# Substitutions in an antibody Fv against an ArsR family regulator

The most distinctive residue at this site was a tyrosine, sharing a helix with small and aliphatic side chains near a glutamate-rich C-terminal stretch. It belonged to the target, an ArsR family transcriptional regulator from Bacillaceae. Every structure and binding outcome here was computed, not measured.

Target sequence: MAYRKPIPIKELKMLRLSRELQKIDFLSSIFHHFTQPVRLRILYALTIEKELNVTETAGLIQSSAATASHHLRRMHEANILQIRKEGRENHYQIKNNNIERLVHEIIEWEQE

Starting Fv: VH: QVQLVQSGAEVKKPGSSVKVSCKASGGNFSIQSLSWVRQAPGQGLEWMGSIHLFIDKTNYAQKFQGRVTITADESTSTAYMELSSLRSEDTAVYYCARERGYGLKHWGQGTLVTVSS VL: DIQMTQSPSSVSASVGDRVTITCRASQGISNYLNWYQQKPGKAPKLLIYATDDLESGVPSRFSGSGSGTDFTLTISSLQPEDFATYYCQQDYSLSTFGQGTKVEIK

Predicted starting complex, target first:
């Protein structure tokens, strides 16, 4: 049976702080996207339409397809959006219910 | 707290139109997303359409396409539903309901519209 | 339009009974399914949203489950104030209500 040393109190605090920083870093990354008006508009539209492709997104934000694709890909890379493939098209959706609830809270927070 | 207050009951003749208002009050908010739902006497709920001001979109159930118009005035926090070419089958209580997150959380008191000769 | 079919049309039950209401969509709606309670002369009240999330202030005896096309509302122990009509609603594509289920005193 291998000898086991107790973890020092300082190391236990660092382990808990590291987990909290990972959550904070993730939330900060999400909020970085939410502070960009064009991305927030895309996200709110997704709570209504449930999915959008690049062409629909370009129309929504009145931009080129390249600009729309850039925003969608950045939010996908950040795990805010997921992709459902249909033939040659990528259909973007909000990744999960927790993110969708957050989008609603941000959009509606001043209505109370 | 949020309250949705609708205009009063109306009696209409077939072929005419009705316009029901829905005013949001309480708290510091405006109409951003709102649905209209009707219920004929003794019948179930029937979704008519929605308006989403943030993305400038209005949706209509296929059954009402061409007869219903949903509008809103952000400055007065009031939404409107106009139904044209009324028939006796349109006799119902008309509700406005606020879309917030998931589902219709806040409902108006309902407006009875009676269509009779 | 996506059609929502509720079953049964009515339930005759006693206080304390377990009541189960089902709702079936004509196509997949993911988890975009809400449940409402309506009492005579009143506007509907949201009970459950996103299939299984309980609205604030709704008693824990109400629960929802399901996915895709098949969904269930359960009242674990029926109370006198639960005699009402219940509606499901999909909001995946436009919106559609089920025809309703009336829960009444046996």
């Amino acid at each position: 049976m291998a000898y086991r040393k107790p973890i020092p109190i300082k190391e236990l605090k660092m382990l808990r702080l590291s987990r909290e920083l990972q959550k904070i870093d993730f939330l900060s990354s999400i909020f970085h996207h939410f502070t960009q008006p064009v991305r927030l508009r895309i996200l709110y539209a997704l709570t209504i339409e449930k999915e959008l492709n690049v062409t629909e997104t370009a129309g929504l934000i009145q931009s080129s397809a390249a600009t729309a694709s850039h925003h969608l890909r950045r939010m996908h890379e950040a795990n805010i959006l997921q992709i459902r493939k249909e033939g040659r098209e990528n259909h973007y959706q909000i990744k999960n219910n927790n993110i969708e609830r957050l989008v609603h809270e941000i959009i509606e927070w001043e209505q109370e | 707290q949020v309250q949705l207050v609708q205009s009063g009951a109306e009696v209409k003749k077939p072929g005419s139109s009705v316009k029901v208002s829905c005013k949001a009050s309480g708290g510091n908010f405006s109409i951003q997303s709102l649905s209209w739902v009707r219920q004929a006497p003794g019948q179930g709920l029937e979704w008519m359409g929605s308006i989403h001001l943030f993305i400038d979109k209005t949706n209509y159930a296929q059954k009402f396409q061409g007869r219903v118009t949903i509008t809103a005035d952000e400055s007065t926090s009031t939404a409107y539903m106009e139904l044209s070419s009324l028939r006796s089958e349109d006799t119902a209580v008309y509700y406005c309901a606020r879309e917030r997150g998931y589902g219709l959380k806040h409902w108006g008191q309902g407006t009875l519209v009676t269509v009779s000769s | 339009d996506i059609q929502m079919t509720q079953s049964p049309s009515s339930v005759s039950a006693s206080v304390g009974d377990r009541v189960t209401i089902t709702c079936r969509a004509s196509q997949g709606i993911s988890n975009y399914l809400n449940w409402y309670q309506q009492k005579p002369g009143k506007a509907p009240k949201l009970l459950i949203y996103a299939t299984d999330d309980l609205e604030s202030g709704v008693p824990s005896r109400f629960s929802g489950s399901g996915s895709g096309t098949d969904f269930t509302l359960t009242i674990s122990s029926l109370q006198p104030e639960d005699f009402a009509t219940y509606y499901c609603q999909q909001d995946y594509s436009l919106s559609t209500f089920g025809q309703g289920t009336k829960v009444e005193i046996k």

Numbering runs sequentially along each chain, without an antibody numbering scheme. Binder residues are marked heavy or light, and the rest are the target's. The starting Fv, which the model could not place confidently on the target, served as the first lead.

## Heavy Y102I and light Y32Q

The model said heavy Y102I with light Y32Q weakened the interface. These substitutions removed aromatic rings from CDR-H3 and CDR-L1, but with no reliable pose before or after, contacts could not explain the result.

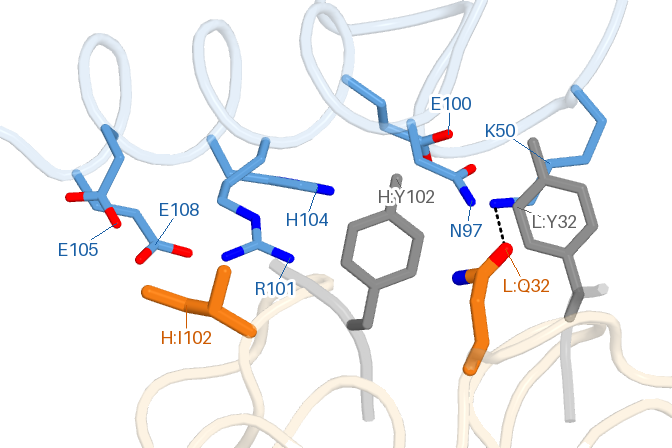
Heavy Y102I and light Y32Q near target K50, E100 and H104, with old side chains gray, new ones orange and target residues blue. Each close-up shows one of several predicted models, with close polar atoms joined by dashes; the text goes by what most predictions agree on, which may be fewer bonds.

## Heavy F54R

For heavy F54R, the predicted consequence was a loss of binding. A flexible cation replaced a hydrophobic ring in CDR-H2, and the Fv's placement remained uncertain. The starting sequence stayed the current lead.

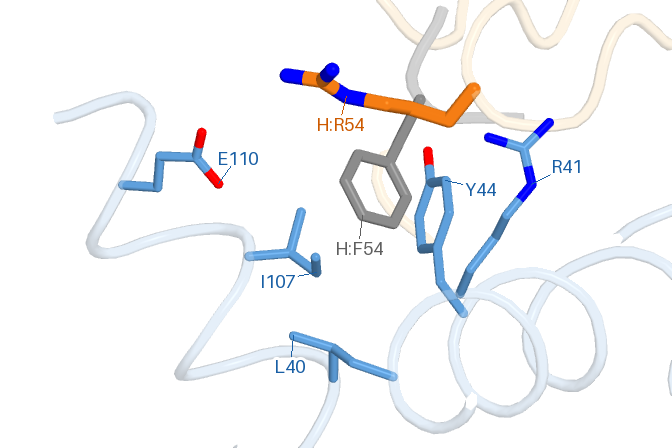
Heavy F54R with target R41, Y44 and I107.

## Heavy E99R

With heavy E99R applied, predicted binding went up sharply. The Fv now had a credible pose, although the new CDR-H3 arginine only grazed Y44, T47, I48, H104 and E108. Such light contact suggests that charge mattered more than packing: the glutamate may have been repelled by this acidic surface. This design became the current lead.

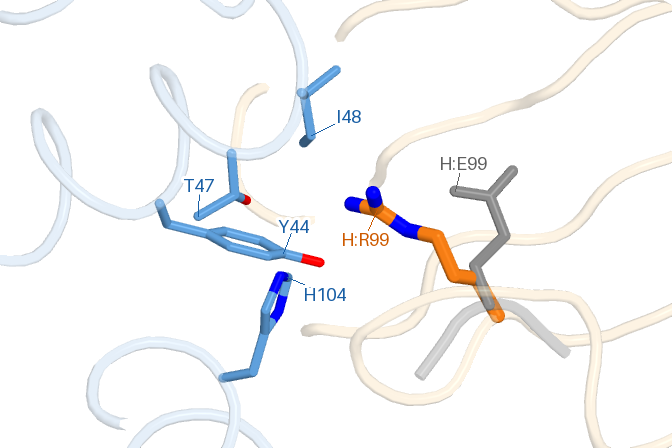
Heavy E99R with target Y44, T47, I48 and H104.

## Heavy G101S

Modelled binding under heavy G101S was impaired. The CDR-H3 glycine had brushed H104 and E108, whereas serine made a backbone hydrogen bond to E108. The added bond did not explain a loss, but the loop may have needed glycine's flexibility or small size.

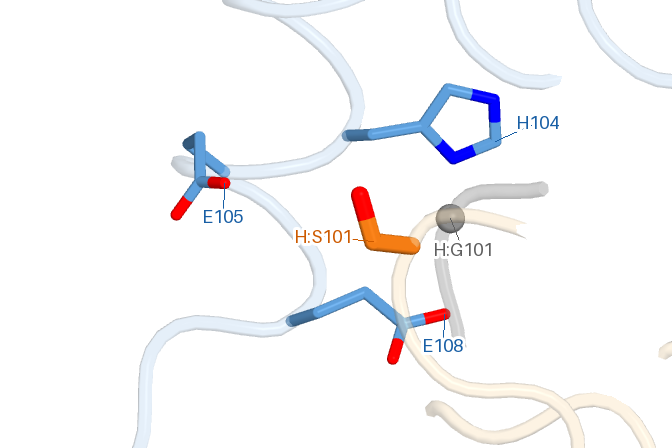
Heavy G101S with target H104, E105 and E108.

## Heavy H52V and G101D

The model said heavy H52V with G101D greatly weakened the interface. Heavy H52 in CDR-H2 had rested against I48, and heavy G101 lay beside H104 and E108. Afterwards there was no dependable pose. Lost packing, lost flexibility or a carboxylate near E108 could each have contributed.

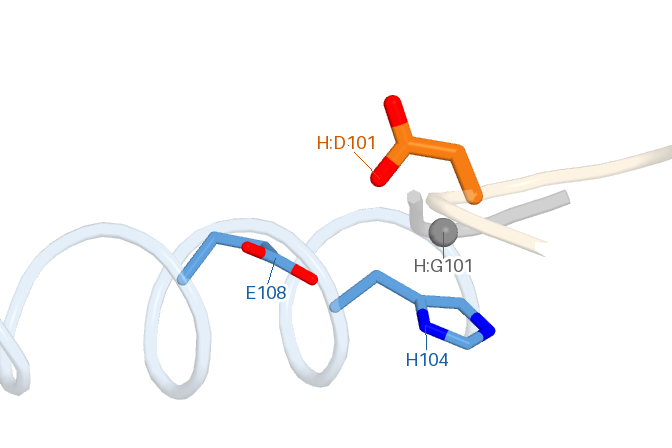
Heavy G101D with target H104 and E108.

## Heavy I55M

Heavy I55M made essentially no difference to predicted binding. In CDR-H2, isoleucine had packed against A45, I48 and L60. Methionine kept A45 and I48 and traded L60 for E49, while heavy R99 gained a hydrogen bond to the T47 backbone. The patch apparently tolerated another nonpolar shape, but the current lead kept isoleucine.

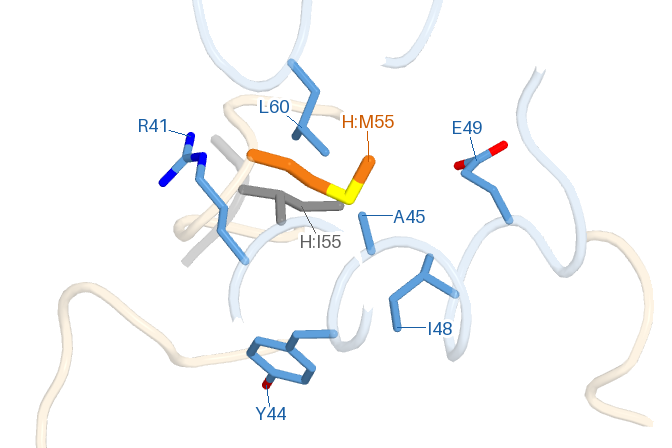
Heavy I55M with target A45, I48, E49 and L60.

## Heavy I31Y and N59G

When heavy I31Y and N59G were applied, expected binding stayed about flat. In CDR-H1, tyrosine lost isoleucine's packing on I107 but kept the backbone hydrogen bond to Y44, which needs no particular side chain. In CDR-H2, glycine gave up a faint contact with E49. Neither lost contact seemed essential, and the pair was not kept.

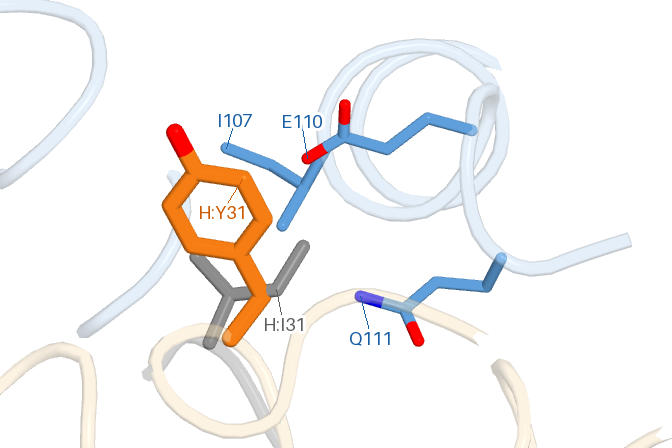
Heavy I31Y with target I107, E110 and Q111.

## Heavy R98A and light Y32R

Predicted binding under heavy R98A with light Y32R was impaired. Heavy position 98, at the base of CDR-H3, had no lasting target contact either way. Light Y32 had packed against K50 and E100 and hydrogen-bonded to E100, while arginine offered only a salt bridge to E100. The heavy K57 salt bridge to E49 and the light D91 backbone hydrogen bond to K50 also disappeared. Losing the ring may have loosened this edge, though heavy R98A could share the blame.

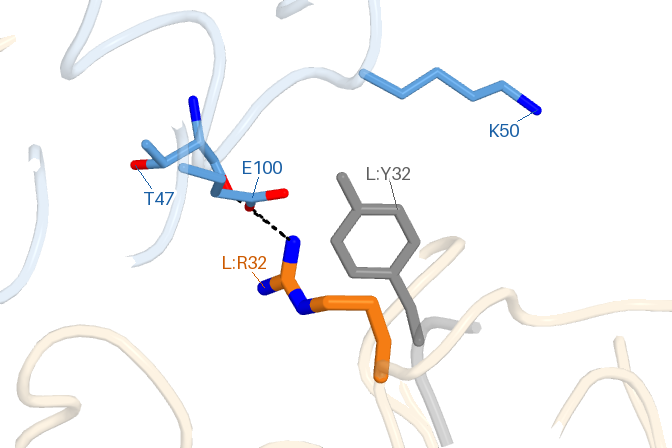
Light Y32R with target T47, K50 and E100.

## Heavy S33N

The model said heavy S33N left the interface about as strong as before. Asparagine kept this CDR-H1 position's hydrogen bond to Y44 and added packing against it. Heavy F29 gained contact with Q111, heavy I55 with Y44, and heavy R99 with the T47 backbone. However, heavy I31 lost its bond to Y44 and heavy K57 its packing on E49. The changes seemed to cancel, and serine stayed.

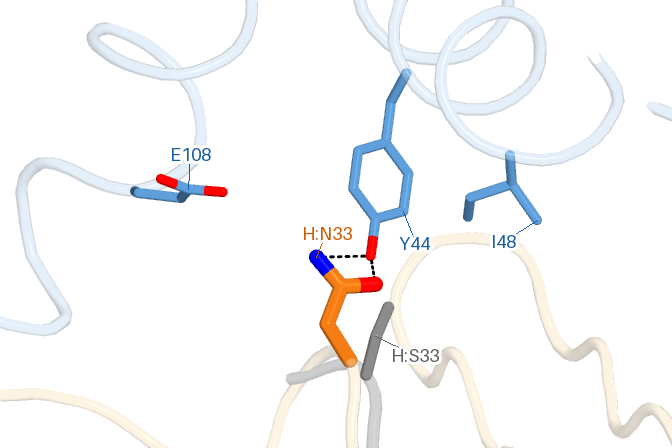
Heavy S33N with target Y44, I48 and E108.

## Heavy I55E and R100T

For heavy I55E with R100T, the computed consequence was a large loss. Heavy I55 had covered A45, I48 and L60, and heavy R100 in CDR-H3 had just reached E108. The model could no longer settle on a pose. A carboxylate on a nonpolar patch beside E49 was a plausible cause, as was removing a cation near E108.

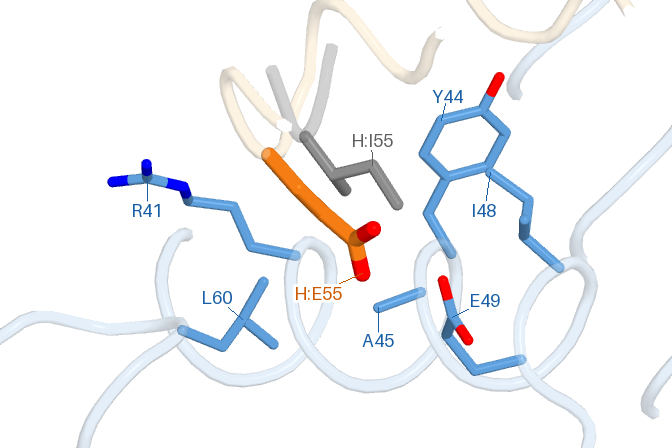
Heavy I55E with target A45, I48, E49 and L60.

## Heavy G26H and I31L

With heavy G26H and I31L applied, predicted binding went up. Histidine packed against E112, where the CDR-H1 glycine had made no stable contact. Leucine kept the backbone bond to Y44 but lost I107. Meanwhile, heavy R100 gained packing and a salt bridge with E108. The pair may have seated the Fv better against the acidic C-terminus, though neither substitution was tested alone. Both entered the current lead, alongside heavy E99R.

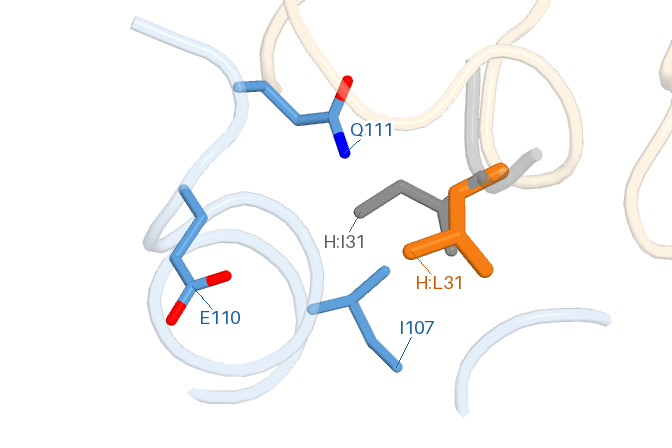
Heavy I31L with target I107, E110 and Q111.

## Heavy G101Q

Modelled binding under heavy G101Q was impaired. In the current lead, glycine already made a backbone hydrogen bond to E108. Glutamine kept it, added a backbone bond and packing with H104, and hydrogen-bonded to E105. Heavy S33 also gained a bond to Y44, and heavy R99 one to the T47 backbone. As with serine, richer contacts did not explain the loss, again suggesting that the loop preferred glycine.

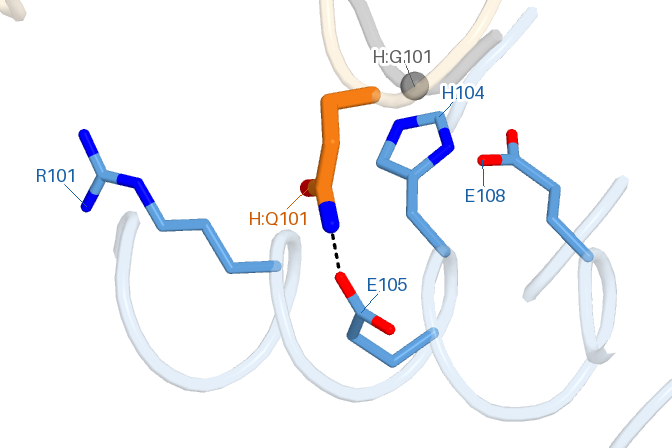
Heavy G101Q with target H104, E105 and E108.

## Heavy S33K

The model said heavy S33K greatly weakened the interface. Serine had only skimmed I48 in the current lead, while lysine packed against Y44 and E108 and formed a salt bridge with E108. Heavy R100 lost its own packing and salt bridge there, and heavy R99 ended up near the like-charged K50. Since asparagine had been tolerated, lysine's length and charge probably disrupted an arrangement that already served E108.

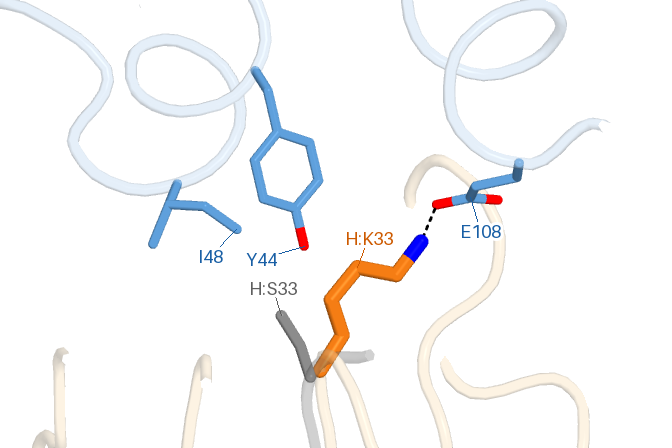
Heavy S33K with target Y44, I48 and E108.

## Light Y32H and D53S

Light Y32H with D53S brought a predicted loss of binding. Histidine kept only glancing contact with K50 and E100, without tyrosine's packing or hydrogen bond. In CDR-L2, serine gave up aspartate's salt bridge to R101. Heavy Y102 gained a hydrogen bond to the R101 backbone, but the heavy R100 bridge to E108 was lost, as were the bonds from light N31 to N97 and light D91 to K50. Both shorter side chains may have weakened the light chain's hold.

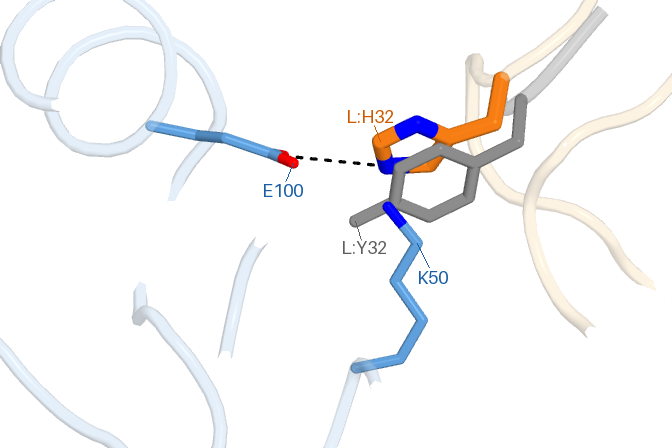
Light Y32H with target K50 and E100.

## Heavy F54Y and R98N

When heavy F54Y and R98N were applied, expected binding went down steeply. Tyrosine still packed against R41 and Y44 but lost phenylalanine's backbone hydrogen bond to R41. Asparagine lost arginine's marginal contact with Q111, and heavy R99 came close to K50. These modest changes did not fully explain so large a drop, and either substitution could have been responsible.

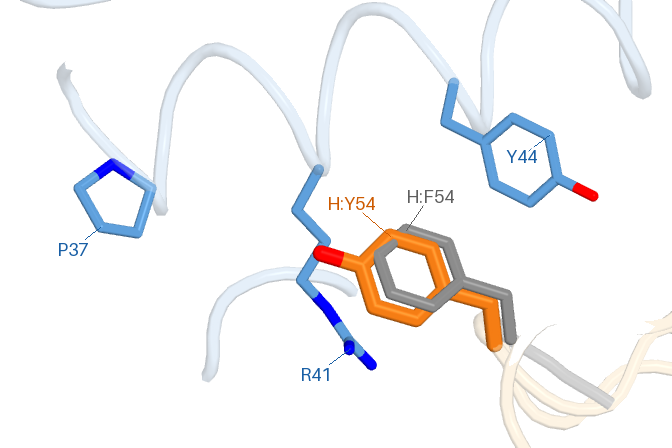
Heavy F54Y with target P37, R41 and Y44.

## Heavy F54L and I55T

Predicted binding under heavy F54L with I55T was severely impaired. In the current lead, heavy F54 lay against R41 and Y44, and heavy I55 against A45, I48, E49 and L60. With the ring gone and a polar hydroxyl next door, no convincing pose remained. The CDR-H2 tip had probably lost too much hydrophobic surface.

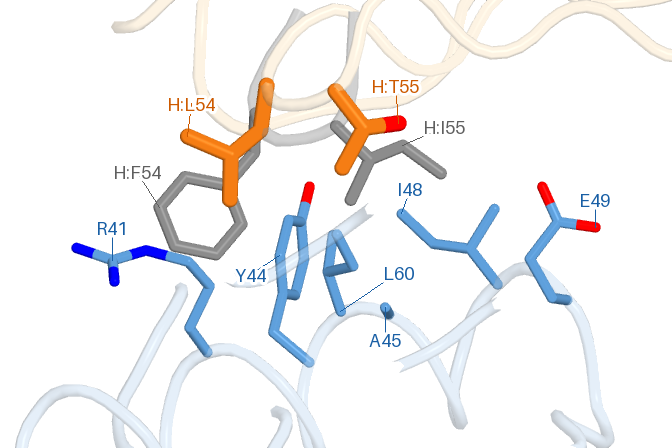
Heavy F54L and I55T with target R41, Y44, A45, I48 and L60.

## Heavy I55V and Y102R

The model said heavy I55V with Y102R strengthened the interface. Valine kept A45 and I48 while releasing E49 and L60, and heavy F54 gained packing on I48. In CDR-H3, tyrosine had hydrogen-bonded to E100 and packed against E100 and H104, whereas arginine formed a salt bridge with E100. Heavy R98 gained a bridge to E108, although heavy G101 lost its bond to E108 and light Y32 its contacts with E100. Better charge pairing with preserved nonpolar packing may explain the gain, which could not be credited to either substitution alone. Both were kept.

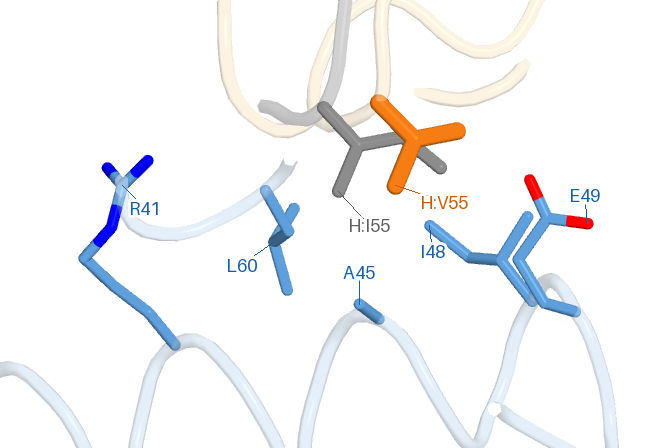
Heavy I55V with target A45, I48, E49 and L60.

## The best design overall

The best design carried heavy G26H, I31L, I55V, E99R and Y102R, with the light chain unchanged. Its modelled interface was confident, and its predicted binding was far better than the start's.

Final Fv: VH: QVQLVQSGAEVKKPGSSVKVSCKASHGNFSLQSLSWVRQAPGQGLEWMGSIHLFVDKTNYAQKFQGRVTITADESTSTAYMELSSLRSEDTAVYYCARRRGRGLKHWGQGTLVTVSS VL: DIQMTQSPSSVSASVGDRVTITCRASQGISNYLNWYQQKPGKAPKLLIYATDDLESGVPSRFSGSGSGTDFTLTISSLQPEDFATYYCQQDYSLSTFGQGTKVEIK

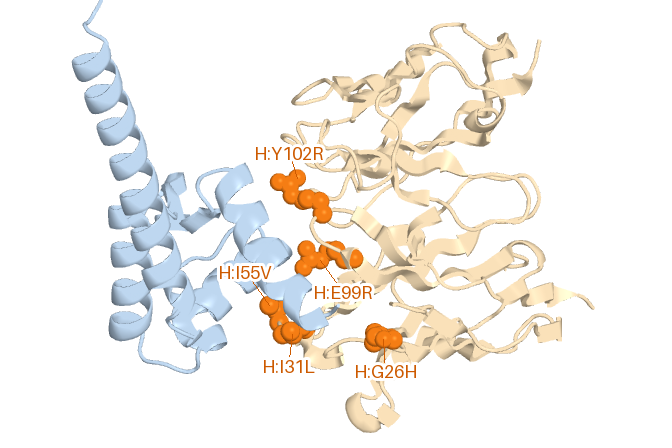
The final complex, with the target pale blue, the binder pale orange and side chains that differ from the start as orange spheres.

## What this target wants from a binder

The predictions favored hydrophobic cover over R41, Y44, A45 and I48. That meant phenylalanine at heavy 54 and a nonpolar residue at heavy 55, with heavy H52 against I48 and heavy L31 packing and bonding through its backbone to Y44.

Around that patch, they favored cations facing the glutamates: heavy K57 with E49, heavy R98 with E108, heavy R100 with E108 and E112, and heavy R102 with E100. Arginine in place of glutamate at heavy 99 gave the clearest single gain, despite making no notable contact in the final model. The light chain held the other edge, with light Y32 and D91 on K50, light N31 on N97, and light D53 paired with R101.

The predictions argued against acidic residues in CDR-H3, replacing glycine at heavy 101, and lysine at heavy 33, where small neutral residues fitted. Polar residues at heavy 55 and replacements of heavy F54, heavy R98 or light Y32 also fared poorly, though mostly in paired substitutions. An extra hydrogen bond or salt bridge was not enough by itself, particularly when it displaced an existing one.